# Mutating a minibinder against DNA polymerase III subunit chi

The target is the chi subunit of DNA polymerase III, the enzyme that copies bacterial chromosomes, from an Acidobacteriota bacterium.

Target sequence: MSSCIFHDTGAERRDPCLFGIVESALSRRERVLIYADGEARAADIDRMLWVLKQESFLPHRVMREEDRDAEIPVAIVTVEINPAQAGILIADGHCGLDFAVRFRVIHEFVTRTSPGVHQACRERYRAYRSRQVAVEHLREG

The binder is a 65-residue miniprotein that meets it with two helices.

Starting binder sequence: MSELEELIERYRLNLKEAIHIIKELEEGVIKGDKEAIEEFKEIIEIIKKNPPAFIKKAEKLIKKQ

Backbone model:
């Protein structure tokens, strides 16, 4: 059974939250897939994992279907593939639910910026619950 | 795997990925492609800080033993 956590953050806290999820997963020797909405966002996440906390050493790569390297524990993708064979999904972009429910743990984000964002998040919340996914909401500073 | 073993493995993989990036930029750098040169400089600045950061963290883990 999958579980989903919606991280409710301020705008400036989203990236540190994402970084912390990756850091925590790697400390447990778990593999992570980060689904990004577009190449620009994928590049931003890639850079953040290099520079935000220099001493973390978070091995990662932006991967396409042809990029298969079983050693790298963190893959950043812009399409619905899992080349890292990850059990943990960070849905920074909104991937399809059929893809997301293949993961043991799903991390979603709610950023407190507009009413439209809240509506889309409520719809995804209900969609996960209709799939019998356990859903948790965490407010993060 | 101990905390020290995990740190060493993460450092190794992180360095391996940086080298992979450098190798992908190599041809462009040799040809004088300005974008490739700027990216190369950027990755070098990032990895210059890796050894002292690794040493500092490894020393903390050794003291915990």
């Amino acid at each position: 059974m999958s579980s989903c956590i919606f991280h409710d953050t301020g705008a400036e806290r989203r990236d540190p939250c994402l970084f912390g999820i990756v850091e925590s997963a790697l400390s447990r020797r778990e593999r992570v897939l980060i689904y990004a909405d577009g190449e620009a966002r994928a590049a931003d996440i890639d850079r953040m994992l290099w520079v935000l906390k220099q001493e973390s050493f978070l091995p990662h790569r932006v991967m396409r279907e042809e990029d298969r390297d079983a050693e790298i524990p963190v893959a950043i993708v812009t399409v619905e593939i899992n080349p890292a064979q990850a059990g943990i999904l960070i849905a920074d972009g909104h991937c399809g639910l059929d893809f997301a429910v293949r993961f043991r743990v799903i991390h979603e984000f709610v950023t407190r910026t507009s009413p439209g964002v809240h509506q889309a998040c409520r719809e995804r919340y209900r969609a996960y619950r209709s799939r019998q996914v356990a859903v948790e909401h965490l407010r993060e500073g | 795997m101990s905390e020290l073993e995990e740190l060493i493995e993460r450092y190794r993989l992180n360095l391996k990925e940086a080298i992979h990036i450098i190798k992908e930029l190599e041809e462009g750098v040799i040809k004088g492609d300005k974008e490739a040169i700027e990216e190369f400089k950027e990755i070098i600045e990032i990895i210059k800080k890796n050894p002292p950061a690794f040493i500092k963290k490894a020393e903390k883990l050794i003291k915990k033993q």

The target's site includes a helical stretch bearing Arg47, Trp50, Val51, Gln54 and Glu55, a loop with Phe57 and Pro59, a strand with Arg61, and another loop with Glu71. All structures and outcomes here are computed, not measured. Each mutant is made from, and compared with, the best binder so far, called the working design.

## The second helix near target Trp50 and Gln54

Problem: Say whether Ile46Val hurts or helps binding to the target.

Solution: Neither, by prediction. On the binder's second helix, Ile46 rests against target Trp50 and Val51. Valine, one carbon shorter, loses Val51 but keeps Trp50, which seems to suffice. The working design keeps isoleucine.

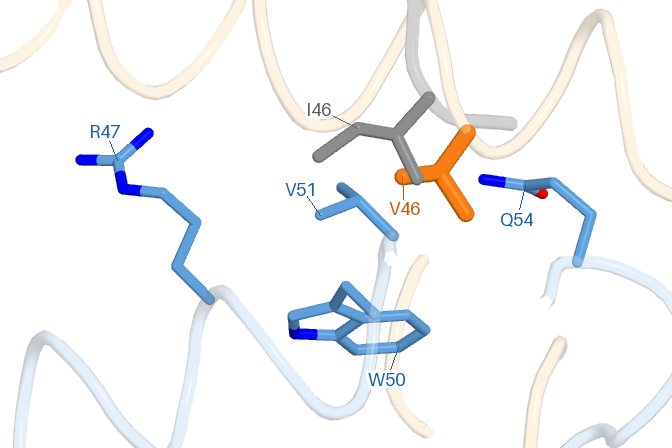
Ile46Val near target Arg47, Trp50, Val51 and Gln54, with the old side chain gray, the new one orange and target residues blue. Dashes in these pictures mark polar contacts in a single prediction; the discussion ignores those that don't recur across predictions.

Problem: Predict the direction in which Ala53Lys shifts affinity.

Solution: Downward; predicted affinity drops. Ala53, on the second helix, lies against target Gln54 and Glu55. Lysine hydrogen-bonds to Gln54 but gives up that snug fit, and binder Ile46 and Lys49 lose contact with target Val51 and Gln54, respectively. A long, charged side chain may suit this spot poorly. Alanine stays.

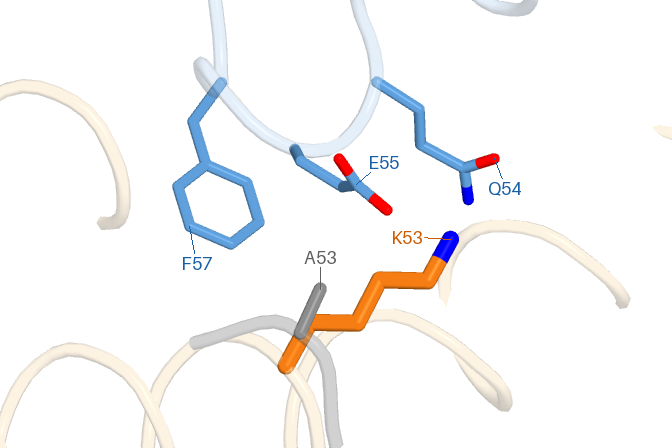
Ala53Lys beside target Gln54, Glu55 and Phe57.

## The first helix and the rim of the site

Problem: In your opinion, does His20Arg push affinity up or down?

Solution: Up, according to the prediction. His20, on the first helix, leans against target Arg61. Arginine keeps that contact while bringing two positive charges close, so the contacts do not readily explain the gain. Arginines can stack their flat ends together, which is one possibility. Arg20 joins the working design.

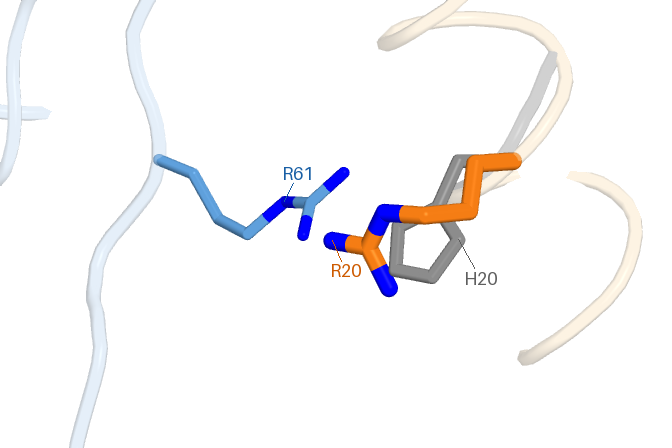
His20Arg beside target Arg61.

Problem: Is this binder improved by Glu6Gln?

Solution: It appears not; predicted binding is about the same. Glu6, early in the first helix, touches target Ser27, whereas neutral glutamine only grazes Leu26, Ser27 and Arg29. Binder Lys16 gains a salt bridge to target Asp69, and binder Lys57 loses its hydrogen bond to the backbone of target Glu55. The charge at position 6 seems to matter little, and glutamate stays.

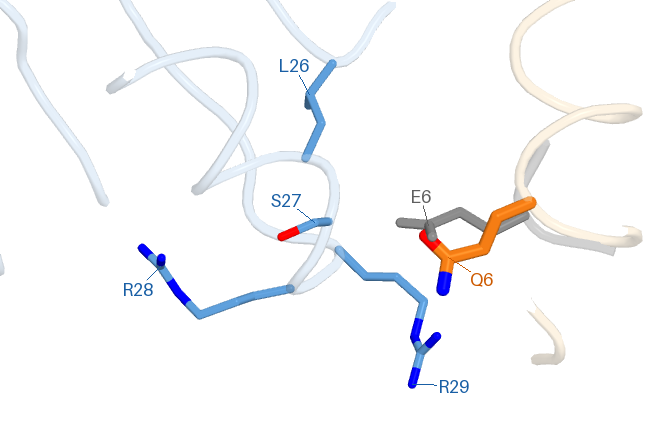
Glu6Gln near target Leu26, Ser27, Arg28 and Arg29.

## Around target Trp50

Problem: Would you expect Ile21Arg to loosen the binder's hold?

Solution: No, the modelled hold is essentially unchanged. Ile21, on the first helix, sits against target Trp50. Arginine trades that nonpolar contact for a salt bridge with target Asp46, and the gain may simply offset the loss. The mutation is not kept.

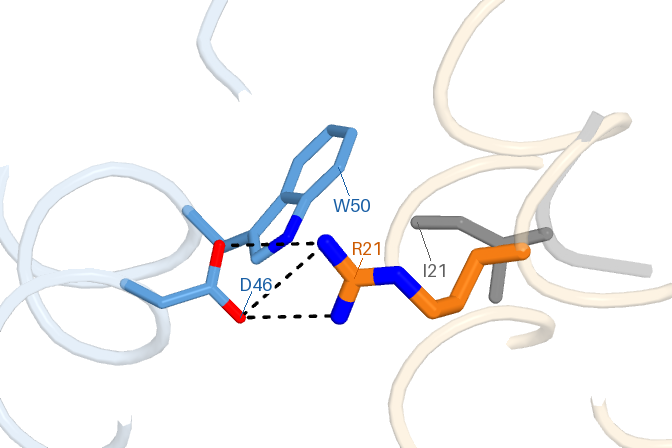
Ile21Arg with target Asp46 and Trp50.

Problem: With Arg20 now in place, does Ile46Val make the association less stable?

Solution: No, computed stability is about the same. As before, valine lets go of target Val51 while staying on Trp50. Agreement across both backgrounds suggests that the reach to Val51 is dispensable. Ile46 remains.

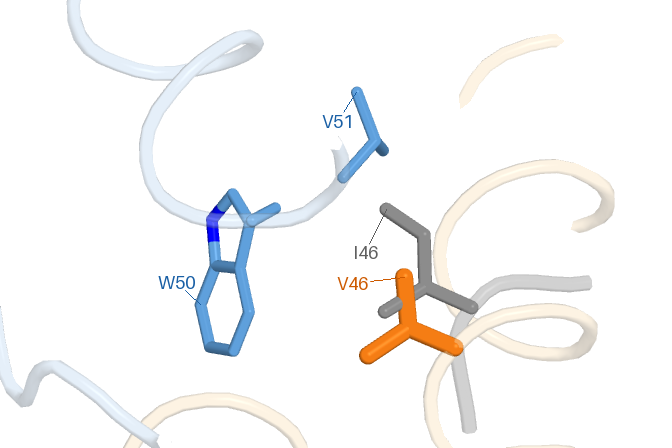
Ile46Val with target Trp50 and Val51.

## Charged and polar positions

Problem: Say whether Lys16Glu hurts or helps binding.

Solution: It is predicted to hurt. Lys16, on the first helix, forms a salt bridge with target Glu71. Glutamate puts a negative charge beside that acid, probably turning attraction into repulsion. A new salt bridge between binder Glu6 and target Arg29 does not make up the difference. Lysine stays.

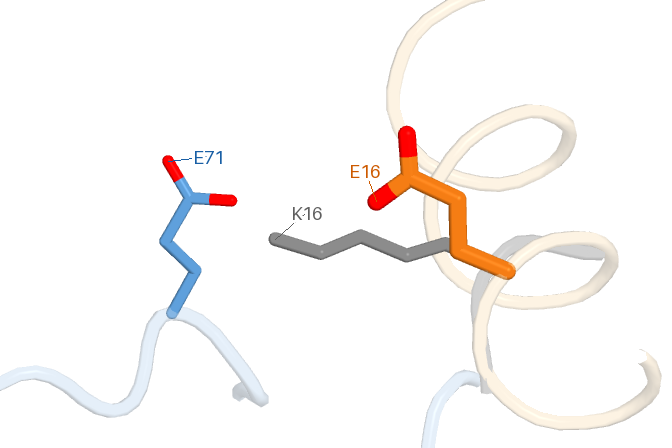
Lys16Glu beside target Glu71.

Problem: Which way does the binder mutation Lys57Phe shift affinity?

Solution: Sharply downward, in the prediction. Lys57, on the second helix, lies along target Glu55 and hydrogen-bonds to its backbone. A phenyl ring offers neither a hydrogen-bond donor nor a positive charge for this acidic spot. The mutant cannot be placed reliably on the target, so its contacts are unknown. The Glu6Gln mutant loses the same bond at no clear cost, so that loss is unlikely to be the whole explanation. Lys57 is retained.

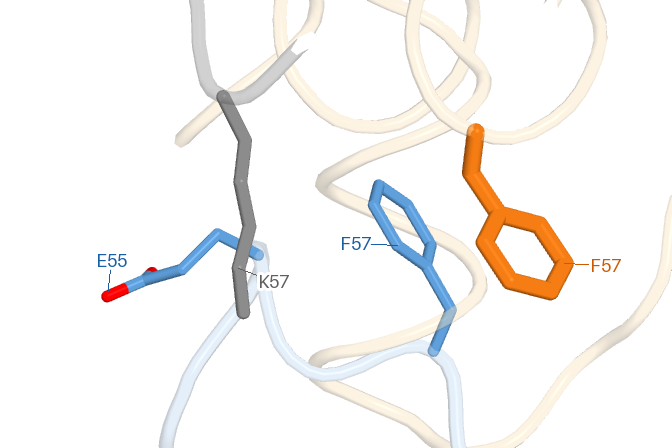
Lys57Phe, laid onto the working design's pose, near target Glu55 and Phe57.

Problem: What is your view: does Lys31Ser push affinity up or down?

Solution: Neither direction, the model suggests. At position 31 of the first helix, neither lysine nor serine makes lasting contact with the target, which probably explains the indifference. The backbone hydrogen bond made by binder Lys57 again disappears without an evident penalty. The working design is unchanged.

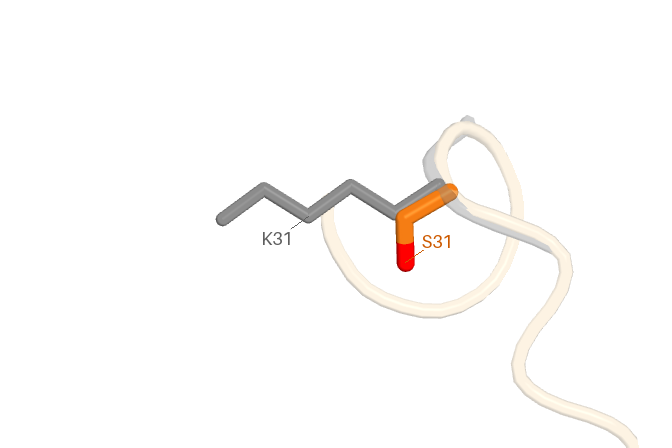
Lys31Ser, with no target residue close enough to be drawn.

## Around target Trp50, Phe57 and Pro59

Problem: Is the binder improved by Ile43Val?

Solution: It appears not; the prediction hardly moves. Ile43, on the second helix, touches target Trp50, and the shorter valine has no consistent contact with the target. Isoleucine's contact may therefore be worth little, with binder Ala18, Ile21 and Ile46 also covering the ring. Valine is not adopted.

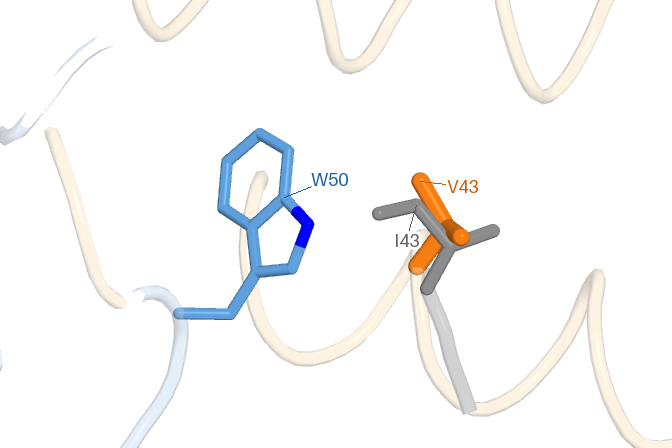
Ile43Val near target Trp50.

Problem: Would you expect Leu7Phe to loosen the binder's hold?

Solution: No, the predicted hold is much the same. Leucine and phenylalanine at this first-helix position both rest against target Phe57. Either nonpolar side chain seems adequate, and the ring brings no evident advantage. Leu7 stays.

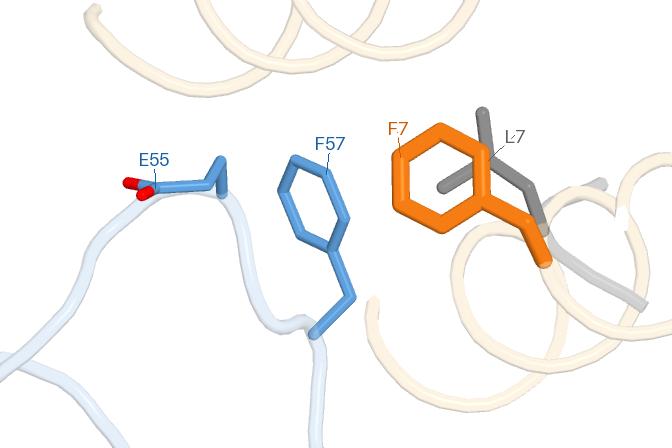
Leu7Phe near target Glu55 and Phe57.

Problem: Does Phe54Gly make the association less stable?

Solution: Yes, the modelled association becomes far less stable. Binder Phe54, on the second helix, presses against target Phe57, while glycine leaves only a faint contact. Removing the ring probably opens a gap beside this nonpolar residue, and glycine's flexibility may also weaken the helix. The mutant is set aside.

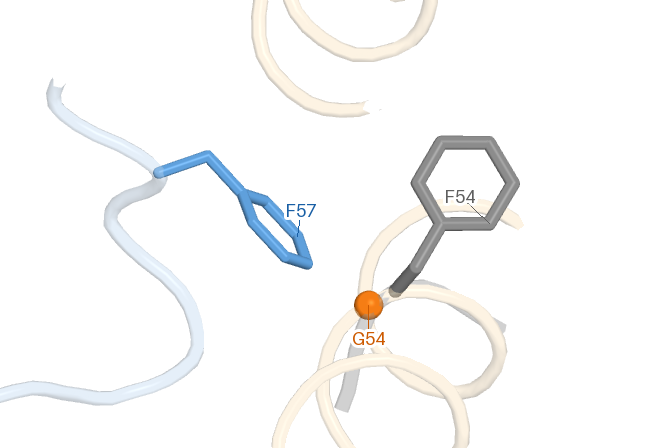
Phe54Gly beside target Phe57.

Problem: Say whether Leu13Val hurts or helps binding.

Solution: Neither, as computed. Leu13, on the first helix, touches target Pro59 and Glu71, and valine reaches both as well. A smaller nonpolar side chain apparently does the same job. Leucine remains.

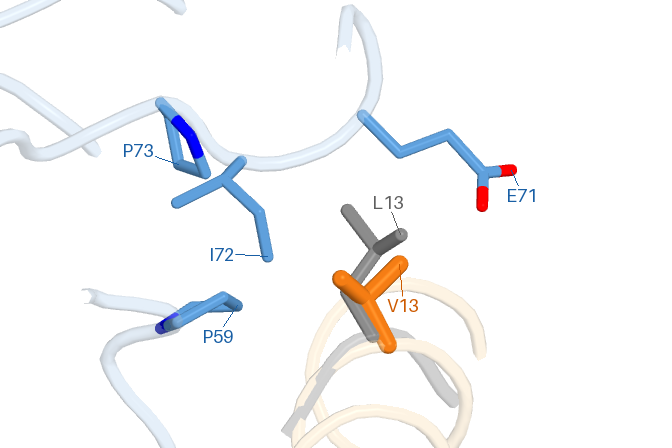
Leu13Val with target Pro59, Glu71, Ile72 and Pro73.

Problem: Predict how Tyr11Lys shifts affinity.

Solution: Downward; affinity is expected to fall steeply. Tyr11, on the first helix, sets its ring against target Phe57. With lysine, the model finds no trustworthy arrangement of the complex, so new contacts cannot be described. A plausible reason is that a flexible, charged chain replaces a broad ring in a largely nonpolar setting. Tyr11 stays.

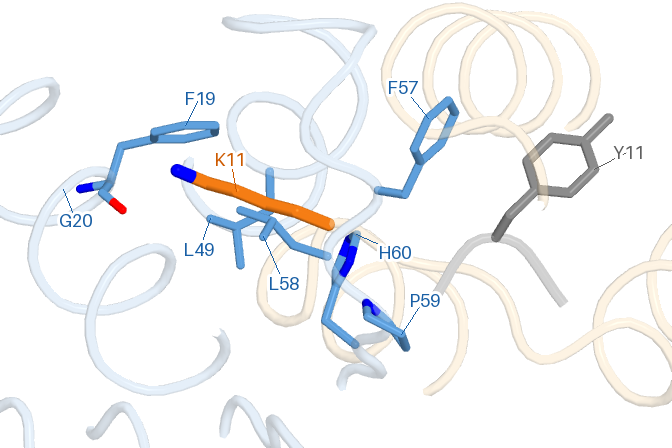
Tyr11Lys, laid onto the working design's pose, near target residues including Phe57, Leu58, Pro59 and His60.

Problem: Would you say Phe54Leu pushes affinity up or down?

Solution: Down, by prediction, though the drop is less severe than with glycine. Leucine still touches target Phe57, as binder Phe54 does. Taken together, the substitutions suggest that a smaller nonpolar side chain only partly replaces the size and flat face of the ring. Phenylalanine is kept.

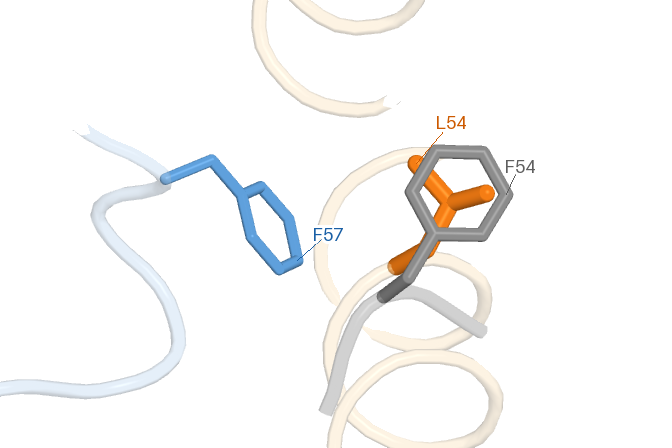
Phe54Leu beside target Phe57.

Problem: Is the binder improved by Arg10Val?

Solution: It appears not; predicted binding worsens. Arg10, on the first helix, lies across target Leu26, Phe57 and Pro59 and hydrogen-bonds to the backbone of Ser56. Valine keeps Phe57 and Pro59 but loses Leu26 and the hydrogen bond. Arginine's length and polar tip probably both count, and it stays.

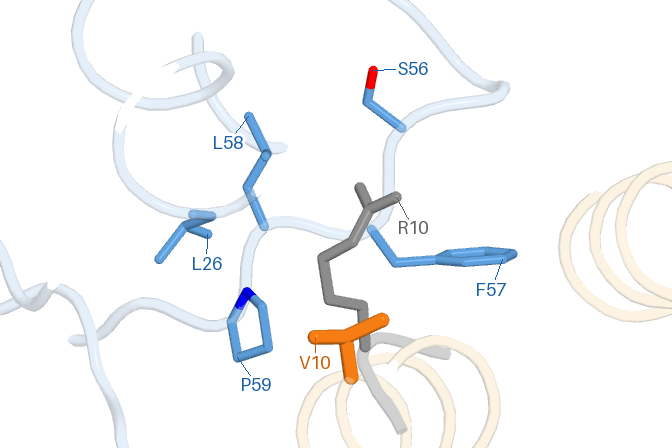
Arg10Val with target Leu26, Ser56, Phe57, Leu58 and Pro59.

## The second helix along the target's helical stretch

Problem: Would you expect Ile43Met to loosen the binder's hold?

Solution: No, it is predicted to tighten it. Methionine touches target Trp50 as isoleucine does, and binder Asn14 gains a hydrogen bond to the backbone of target Leu58. That bond also appears in mutants that bring no gain, so it is a doubtful explanation. Since shortening to valine makes little difference, the benefit may come from a longer, flexible chain settling better against the ring. Met43 enters the working design.

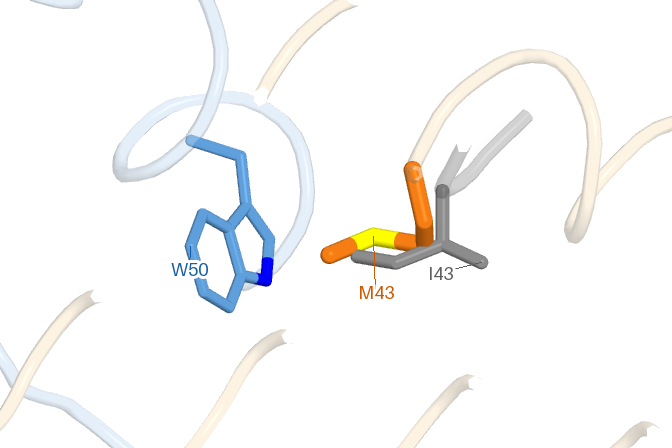
Ile43Met beside target Trp50.

Problem: Does Ala53Leu make the association less stable?

Solution: No, the computed association becomes more stable. In the working design, Ala53 touches only target Glu55. Leucine reaches Gln54, Glu55 and Phe57, and binder Asn50 gains a hydrogen bond to Gln54. Given the earlier setback with lysine, this position seems to reward added bulk when it is nonpolar. Leu53 is carried forward.

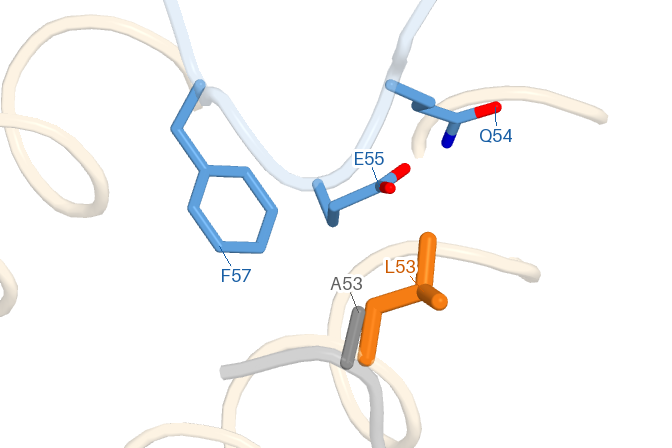
Ala53Leu with target Gln54, Glu55 and Phe57.

## The whole interface

The best design overall combines His20Arg, Ile43Met and Ala53Leu. It is predicted to bind far better than the starting binder, and its interface is modelled with confidence.

Final binder sequence: MSELEELIERYRLNLKEAIRIIKELEEGVIKGDKEAIEEFKEMIEIIKKNPPLFIKKAEKLIKKQ

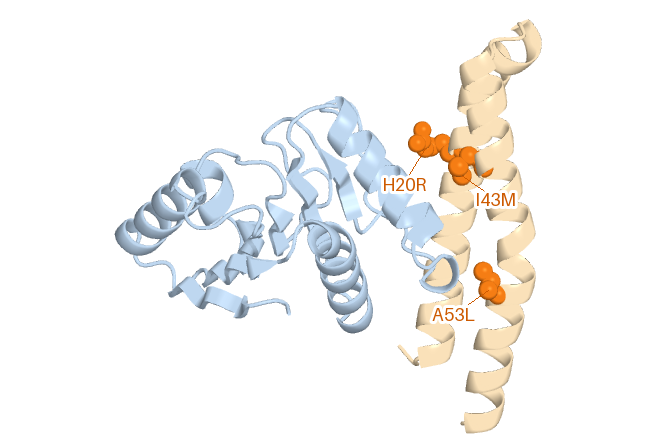
The final complex, with the target pale blue, the binder pale orange and the side chains that differ from the start as orange spheres.

The predictions favor close nonpolar cover for the target's Phe57 and Trp50. Around Phe57, they favor aromatic rings at binder positions 11 and 54, leucine at 53, and either leucine or phenylalanine at 7. Around Trp50, they favor methionine at 43, while tolerating valine at 46 and an arginine at 21 that pairs with target Asp46 instead.

At the polar margins, the modelled preference is for binder Arg10 reaching the backbone of target Ser56, Lys16 facing Glu71, and Lys57 beside Glu55. Arginine at 20 is also favored, despite its like-charged neighbor, target Arg61. Binder positions 6, 13 and 31 accept the substitutions tried with little predicted effect.

The changes to avoid, by these predictions, are lysine at binder position 11 or 53, a smaller side chain at 54, a short nonpolar one at 10, an acid at 16, and phenylalanine at 57.